# Fitting a minibinder to a maleylpyruvate isomerase family enzyme

The chemical problem at this site was that greasy and charged side chains lay close together. The target, a mycothiol-dependent enzyme of the maleylpyruvate isomerase family from Acidimicrobiia, presented tryptophan, phenylalanine and methionine among arginines and acidic residues. A binder had to cover the nonpolar surface without stranding the charges around it.

All the structures and binding effects described here came from computation, not experiment.

Target sequence: MKNPIGEANENEIDSRRGLTGAQVLAEWNAIAAARLNTLRTADDAYFDVPAMTPTGPGTVADFLHIRVLDCWVHEQDMRRAVGRPGHLSGPAAEHTIDRLIRTIPIVVGKRAGTPDGNSVVIDITGGVQRHIICSVAGGRASLTDVEPEAPLARLTMDTETFLVLATGRRAPGTMLGSVELAGDVAVGNKIVTTLNMMI

Starting 78-residue minibinder: MSKKEEFEKLLEELSIEEVDELPEKSLEFALNYLAYSIKYDDPKNPEKALELAEKFWEWLKENGDVDPEEPRFGYVVV

Modelled complex:
């Protein structure tokens, strides 16, 4: 079953298929400018107002954090489509990568079935560099700062590879050559093939 | 840093200016990005954004792989 946001988007897309790229850019710029103006004129209390977000109840700030992720991922889609890579570093990139990292415990623990008592290390290189340690204890996976002596598996990939895998932009089988695996290769492969938590 | 300053910093650097030449193969991606912005980022219709977010959350609970104990960590919103 298709999600309701994707269905609603088709109407907006269909109504604009006659526009030029310049017209699409102009409309987007107008919306972005209006949004920034609204944020600049708001007081800090505005961001704490309760709001429904696509991932459940939260605040306006919670909603906006999701919007930053969404916008940056779409920017990367366009950059990839036109062959103009960039903006793989900086605040929006770091924010988005850190938000995607929050799903790692479900991937390592539930999807990959990493056995209790083990850890997995994921190193993201390139524009956003992160050293991610996920430990499974008490039947649950969690992120930790405690370096394991002998992780069950280690994965190394650059920022764009992590982005593409975590957002489902390519079939993960085509991406296995972009991930360096060490240790238990079966666990590592399972993590790669189930990394996408986007719908 | 105040939350206003945080979000200004994060949102100000978002841009599609690197794609000001929108060849045909990129236009579909640009239209898709615009569609999300019209629905979620237009300050003239903030209630619509919240309504759509609620509809998506209800759909996600029915159709997503939601961990009952940690649902916010199990999903990334498009």
């Amino acid at each position: 079953m298709k999600n309701p946001i994707g269905e609603a988007n088709e109407n907006e897309i269909d109504s604009r298929r006659g526009l030029t790229g310049a017209q699409v850019l102009a409309e987007w710029n107008a919306i972005a400018a209006a949004r920034l103006n609204t944020l600049r004129t708001a007081d800090d209390a505005y961001f704490d107002v309760p709001a429904m977000t696509p991932t459940g109840p939260g605040t306006v700030a919670d909603f906006l954090h999701i919007r930053v992720l969404d916008c940056w991922v779409h920017e990367q889609d366009m950059r990839r489509a036109v062959g103009r890579p960039g903006h793989l570093s900086g605040p929006a990139a770091e924010h988005t990568i850190d938000r995607l990292i929050r799903t790692i415990p479900i991937v390592v623990g539930k999807r990959a079935g990493t056995p209790d008592g083990n850890s997995v290390v994921i190193d993201i290189t390139g524009g956003v560099q992160r050293h991610i340690i996920c430990s499974v204890a008490g039947g649950r996976a969690s992120l930790t700062d405690v370096e394991p002596e002998a992780p069950l598996a280690r994965l190394t990939m650059d920022t764009e590879t992590f982005l593409v895998l975590a957002t489902g932009r390519r079939a993960p089988g085509t991406m296995l050559g972009s991930v360096e695996l060490a240790g238990d290769v079966a666990v590592g492969n399972k993590i790669v093939t189930t990394l996408n938590m986007m719908i | 840093m105040s939350k206003k300053e945080e979000f200004e910093k994060l949102l100000e650097e978002l841009s599609i200016e690197e794609v000001d030449e929108l060849p045909e193969k990129s236009l579909e991606f640009a239209l898709n990005y615009l569609a999300y912005s019209i629905k979620y980022d237009d300050p003239k219709n903030p209630e619509k954004a919240l309504e759509l977010a609620e509809k998506f959350w209800e759909w996600l609970k029915e159709n997503g792989d939601v961990d009952p104990e940690e649902p916010r960590f199990g999903y990334v919103v498009v």

## Helix 1, the loops and their surroundings

Trial 1 introduced A49L/Y75W. Binder Ala49, in helix 4, only grazed target Phe63, while Tyr75, in the C-terminal loop, lay against target Ile199. Predicted binding was weaker, and the variant could not be placed reliably on the target. Both mutations added bulk, so crowding at either site was a possible cause.

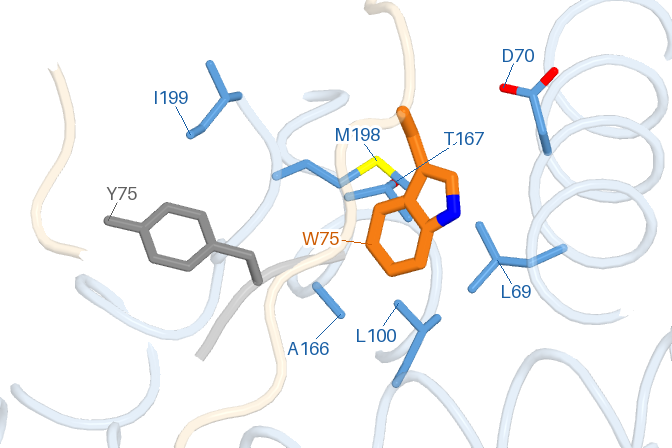
Y75W laid onto the earlier design's pose near target Leu69, Met198 and Ile199, with the old side chain gray, the new one orange and target residues blue. The close-ups each come from a single predicted structure, whose polar contacts are dashed; the description keeps to bonds found in a majority of the models.

Trial 2 combined F7Y/I16L/D65P. In helix 1, binder Phe7 sat against target Phe47, Ala61, Leu64 and His65. Of the two loop residues, Ile16 touched target Leu25, Trp28 and Met78, and Asp65 formed salt bridges with target Lys110 and Arg111. The set was predicted to impair binding and gave no dependable pose. A hydroxyl in a mostly nonpolar patch, altered branching or the missing carboxylate could each have been responsible.

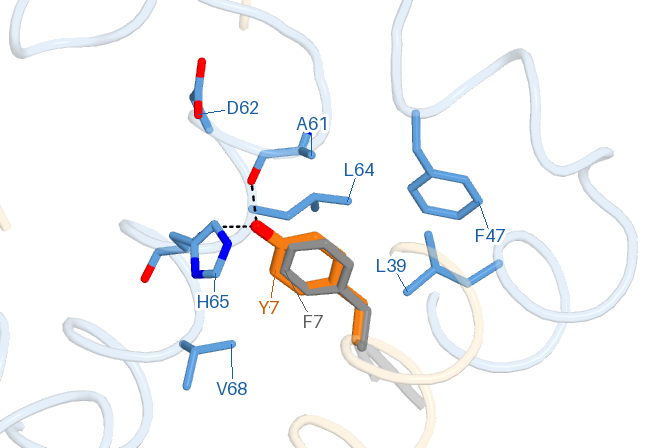
F7Y among target Phe47, Ala61, Leu64 and His65.

In trial 3, K3D changed a helix 1 lysine that leaned on target Phe47 and paired with target Asp48. The mutation was computed to be unfavorable. The binding mode became uncertain, but a likely explanation was repulsion between the new carboxylate and Asp48.

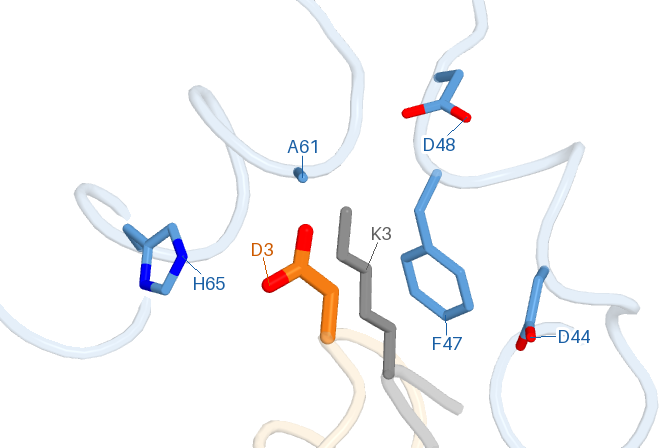
K3D beside target Phe47 and Asp48.

Trial 4 made I16G/K39L. Binder Ile16 covered target Leu25, Trp28 and Met78, while Lys39, in helix 3, touched target Ala8 and formed a salt bridge with target Glu12. Predicted binding weakened, with no trustworthy pose. Glycine removed a nonpolar side chain and leucine removed a charge, and either loss might have mattered.

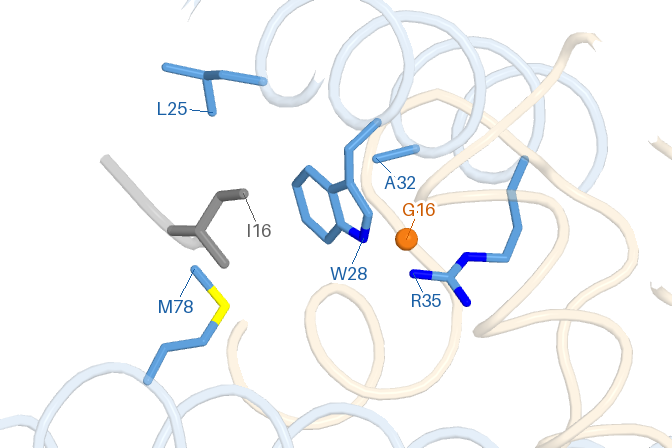
I16G laid onto the earlier design's pose near target Leu25, Trp28 and Met78.

Trial 5 tested K4F. Binder Lys4 ran along target Arg40 and Phe47 and hydrogen-bonded to the backbone of target Ala42. This was predicted to impair binding, and no clear docking arrangement emerged. A phenyl ring offers nonpolar surface but no hydrogen-bond donor, so it probably could not do both of the lysine's jobs.

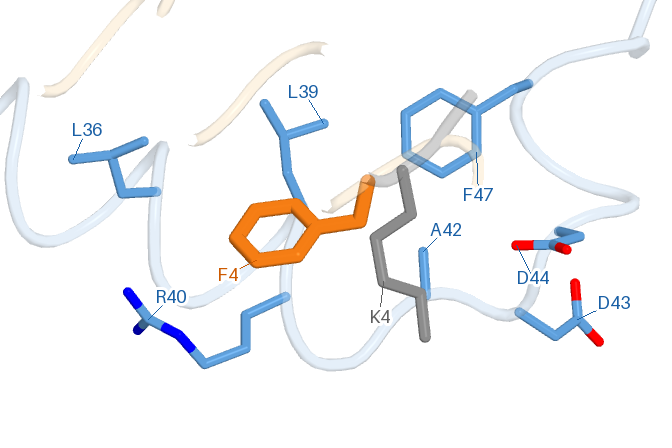
K4F near target Arg40, Ala42 and Phe47.

Trial 6 paired S2N/E21D. Binder Ser2 barely reached target Asp44, and Glu21, in helix 2, formed a salt bridge with target Arg84. The pair was computed to be unfavorable and left the pose unresolved. Aspartate keeps the charge with one methylene less and may have fallen short of Arg84, though S2N could also have contributed.

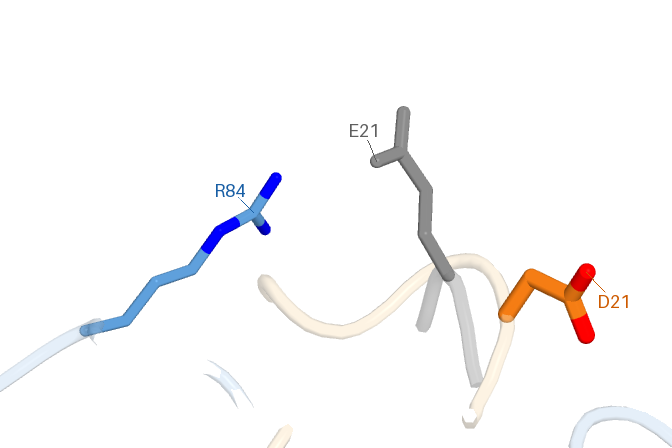
E21D next to target Arg84.

## Helix 3 and the helices flanking it

Trial 7 made L31V, at a helix 3 leucine nestled among target Ile13, Arg16, Arg17 and Val24. Predicted binding was weaker, without a reliable complex to inspect. Valine is shorter and less suited to a helix, so it plausibly reached that surface less well.

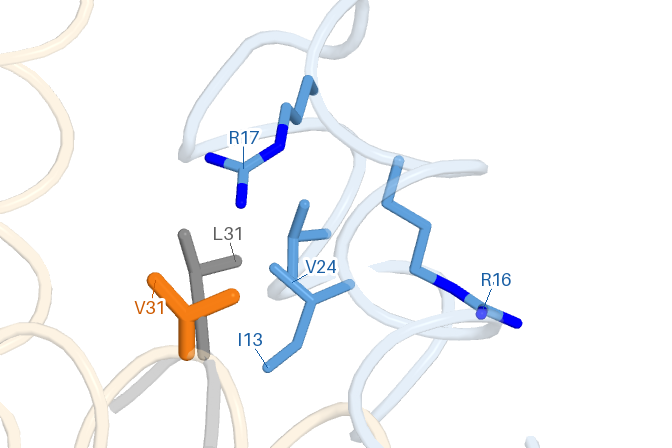
L31V among target Ile13, Arg16, Arg17 and Val24.

Trial 8 brought together K4R/L11E/N32L. Binder Lys4 contacted target Arg40, Phe47 and the Ala42 backbone, and Leu11 rested on target Arg35, Leu39 and Val68. Asn32 only brushed target Asn9, Ile13 and His74. The combination was predicted to impair binding, and its placement was uncertain. Burying a carboxylate against Leu39 and Val68 could have been costly even with Arg35 nearby, but that mutation was not tested alone.

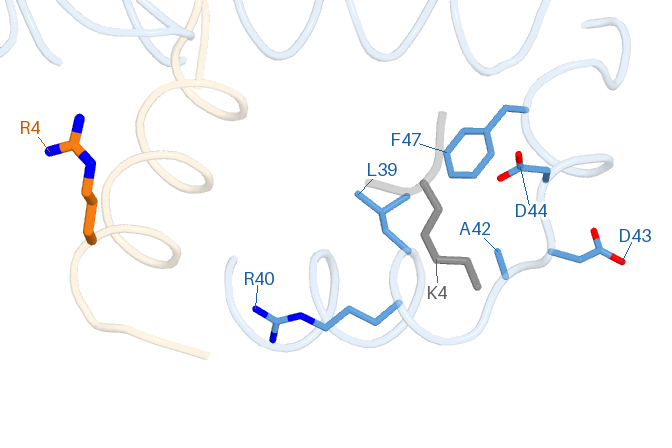
K4R laid onto the earlier design's pose near target Arg40, Ala42 and Phe47.

Trial 9 tried K3H/E12Q/L50V. Binder Lys3 touched target Phe47 and paired with Asp48, Glu12 touched target Leu36 and paired with Arg40, and Leu50, in helix 4, lay on target Ala51. Predicted binding was essentially unchanged, so the starting sequence remained the working design.

Binder His3 and Gln12 kept the packing but lost the salt bridges, and Val50 merely skimmed target Met52. Elsewhere, binder Tyr75 gained a hydrogen bond to target Arg99. The two salt bridges thus looked dispensable, unless other changes offset their loss. This suggested that K3D had suffered from its negative charge or short side chain more than from the missing ion pair.

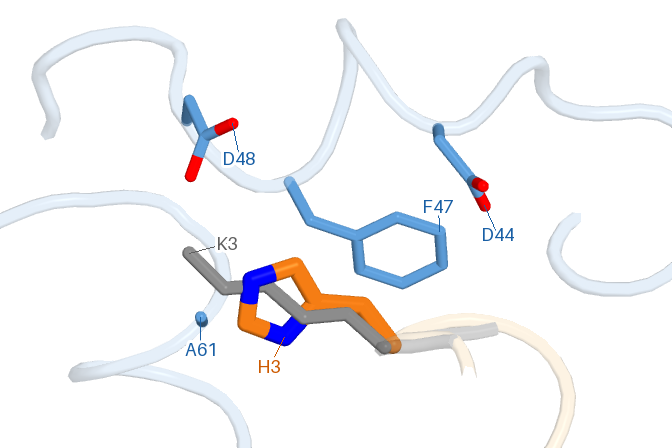
K3H beside target Phe47 and Asp48.

Trial 10 replaced three aromatics with F29L/Y36S/F56L. In helix 3, binder Phe29 covered target Asp77, Met78 and Ala81, while Tyr36 lay against target Ile5, Asn9 and His74 and hydrogen-bonded to Asn9. Phe56, in helix 4, touched target Asn3, Ile5 and Pro54. Predicted binding was much stronger, and this variant became the working design.

Binder Leu29 retained Asp77 and Met78, and Leu56 kept the same partners as the phenylalanine. Ser36 instead formed hydrogen bonds with target Arg67 and Asp70. Nearby, binder Lys39 traded its salt bridge with target Glu12 for a hydrogen bond to the target Ile5 backbone. A small hydroxyl side chain may have suited that charged pair and let helix 3 settle better, although the three mutations shared the credit.

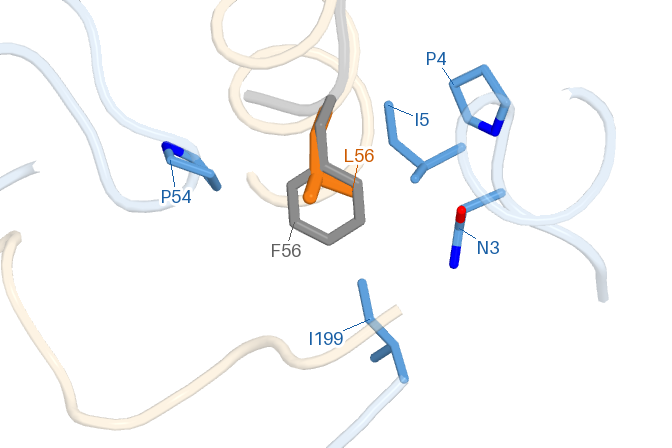
F56L near target Asn3, Ile5 and Pro54.

## Helix 4 and neighbouring positions

Trial 11 added A53L/R72K. Binder Ala53 fitted against target Met52, Thr53 and Pro54, and the backbone of loop residue Arg72 hydrogen-bonded to target Arg102. The mutations were computed to be unfavorable. Leu53 kept the alanine's partners and also reached target Phe63, but Lys72 hardly touched Arg102, and binder Lys39 lost its hydrogen bond to target Ile5. The leucine may have nudged the binder out of position, or the loop change may have been the cost.

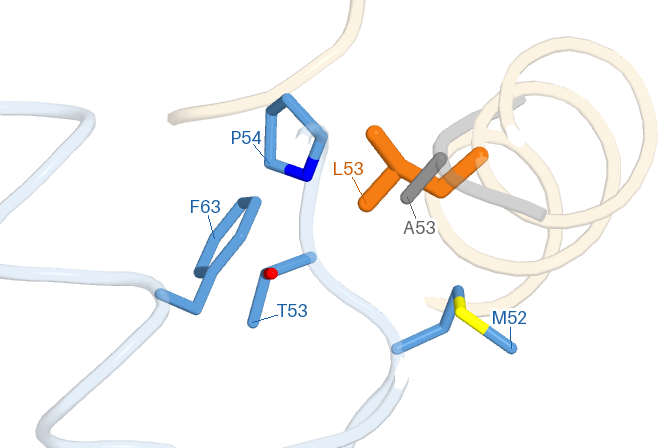
A53L against target Met52, Thr53, Pro54 and Phe63.

Trial 12 made K25E/L56F. Binder Lys25, in helix 3, had no persistent target contact, and Leu56 touched target Asn3, Ile5 and Pro54. The pair was predicted to improve binding and was carried forward.

Glu25 also made no lasting contact, and the restored Phe56 had the same partners as the leucine, while binder Ala49 now packed against target Phe63. These contacts did not clearly explain the gain. The ring may have filled its site better, or the charge reversal may have acted indirectly. Either way, Leu56 was not needed to keep the earlier improvement.

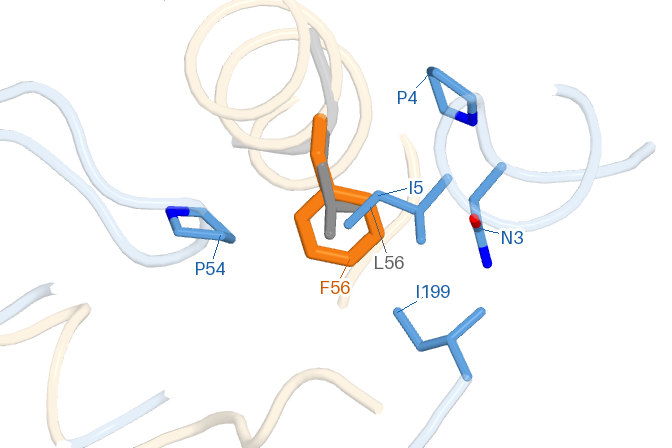
L56F near target Asn3, Ile5 and Pro54.

## Helix 3 and the surface around target Trp28

In trial 13, I38V altered a helix 3 isoleucine resting on target Ile31. Predicted binding became stronger, and the working design took on Val38. The valine still touched Ile31, while binder Leu34 gained contact with target Arg16, and binder Asn32 and Ala35 lost packing on target Ile13 and Asn9, respectively. Removing one methyl group perhaps let the helix seat more comfortably while keeping its nonpolar contact.

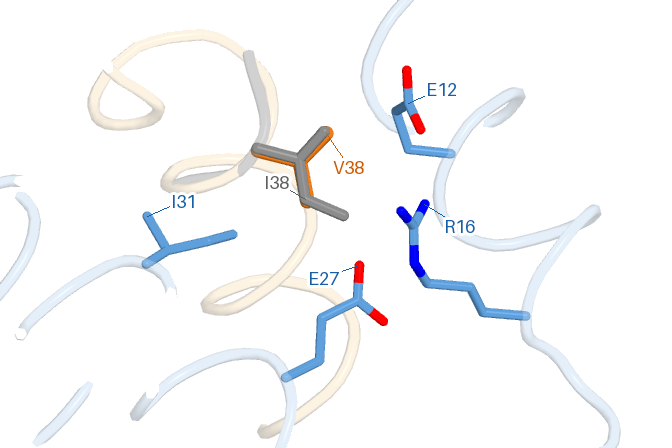
I38V beside target Ile31, with Glu12, Arg16 and Glu27 nearby.

Trial 14 combined L27Y/Y33F/G74I. Binder Leu27 lightly touched target Leu19, Thr20 and Gly21, and Tyr33 lay among target Trp28, Cys71, His74 and Met78. Gly74, in the C-terminal loop, grazed target Thr103 and Met197. Predicted binding was far weaker, and no convincing pose was found. Added bulk at position 27, the lost hydroxyl at 33 and a stiffer loop at 74 were all possible causes.

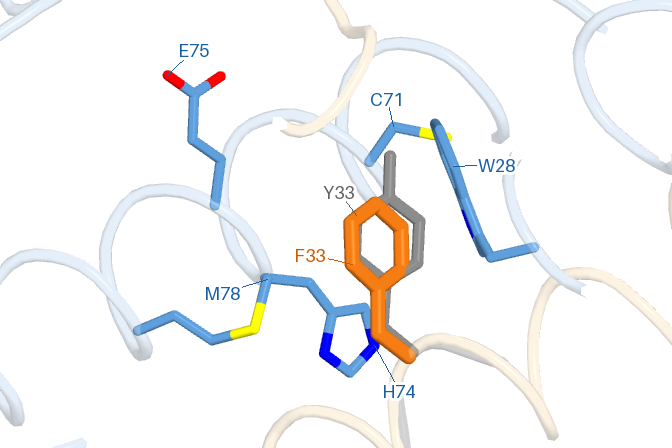
Y33F among target Trp28, Cys71, His74 and Met78.

Trial 15 introduced L34I/P43D/L60F. Binder Leu34 contacted target Arg16, Val24, Glu27 and Trp28. Pro43, in the loop after helix 3, sat on target Ala34, and Leu60, in helix 4, barely met target Pro54 and Ile199. The set was computed to be strongly unfavorable.

Binder Ile34 exchanged target Val24 for Ile31, Asp43 had no stable partner, and Phe60 packed against Ile199. Binder Ser37 also lost its hydrogen bond to target Trp28. The new branching at 34 or the loss of the rigid proline may have disturbed helix 3, though neither was isolated.

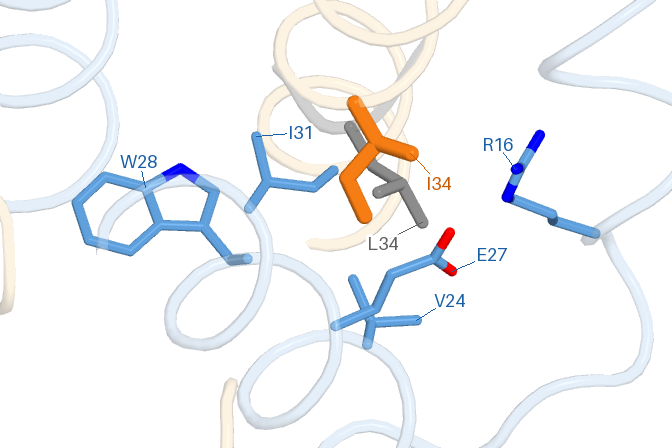
L34I among target Arg16, Val24, Glu27, Trp28 and Ile31.

Trial 16 tested S15T/N32K. Binder loop residue Ser15 made glancing contact with target Trp28, Glu75 and Met78, as did Asn32 with target Ile13 and His74. This was predicted to impair binding. Thr15 remained peripheral and Lys32 packed against Ile13, while binder Leu22 and Tyr33 both lost target Met78. Poorer coverage of that methionine might have mattered, but binder Ala30 gained contact with it, so the explanation stayed uncertain.

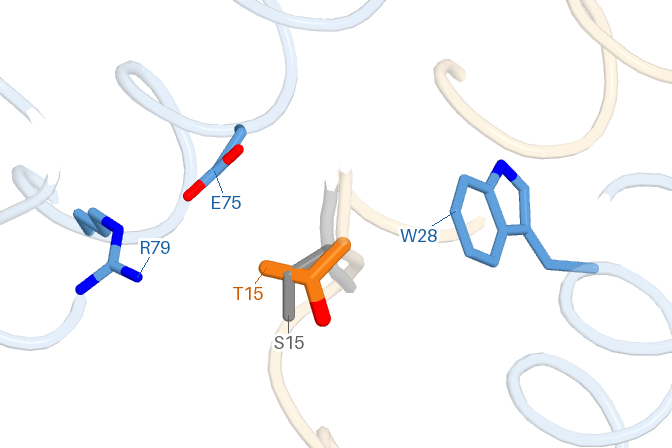
S15T near target Trp28, Glu75 and Arg79.

Trial 17 made Y33F/G74I with Leu27 left in place. Binder Tyr33 lay among target Trp28, Cys71, His74 and Met78, and Gly74 just reached target Thr103 and Met197. Predicted binding was weaker. Phe33 kept the tyrosine's partners and Ile74 only brushed target Thr55, so the contacts did not reveal whether the hydroxyl or the glycine's flexibility was missed. The drop was milder than in trial 14, which pointed to L27Y as an additional penalty in that combination.

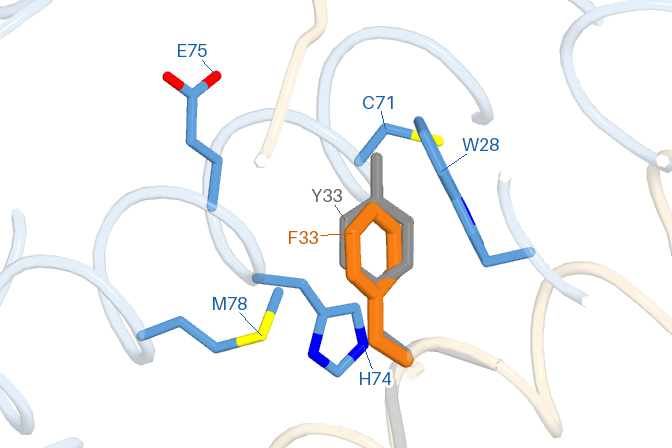
Y33F beside target Trp28, Cys71, His74 and Met78.

## What this target wants from a binder

The best design was the one from trial 13, carrying K25E/F29L/Y36S/I38V relative to the start. Its predicted binding was much stronger than the starting design's, and its interface was modelled with confidence.

Final sequence: MSKKEEFEKLLEELSIEEVDELPEESLELALNYLASSVKYDDPKNPEKALELAEKFWEWLKENGDVDPEEPRFGYVVV

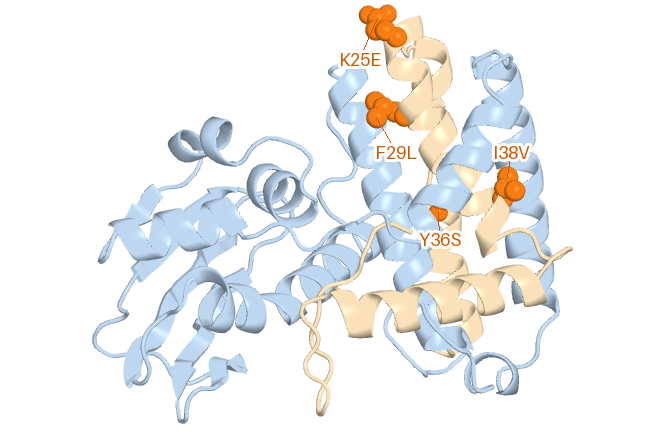
The whole final complex, with the target pale blue, the binder pale orange and the side chains that differ from the start as orange spheres.

The predictions favored a helix 3 that mixed nonpolar anchors with small side chains. Binder Leu31 covered target Ile13 and Arg16, and Tyr33 and Leu34 lay against target Trp28, to which Ser37 hydrogen-bonded. Valine was preferred over isoleucine at 38. Leu29 and Ser36 were favored as a set, with the serine bonding to target Arg67 and Asp70.

Elsewhere, the favored design kept nonpolar binder Phe7, Leu11 and Ile16 on greasy patches, and Ala53, Phe56 and Trp57 along the target stretch from Met52 to Pro57. Binder Lys4 supplied both packing and backbone hydrogen bonds. Acidic binder residues met the target's basic ones, with Glu21 at Arg84, Asp41 at Arg35 and Arg67, and Asp65 at Lys110 and Arg111. Most of these positions were never varied alone, so their roles were inferred from the models.

The predictions argued most directly against aspartate at binder position 3, phenylalanine at 4 and valine at 31. Tyrosine at 27 and extra bulk at 53, 74 or 75 also deserved caution, though they appeared only in combinations. Overall, the computed results favored side chains sized to their sites over simply adding hydrophobic surface.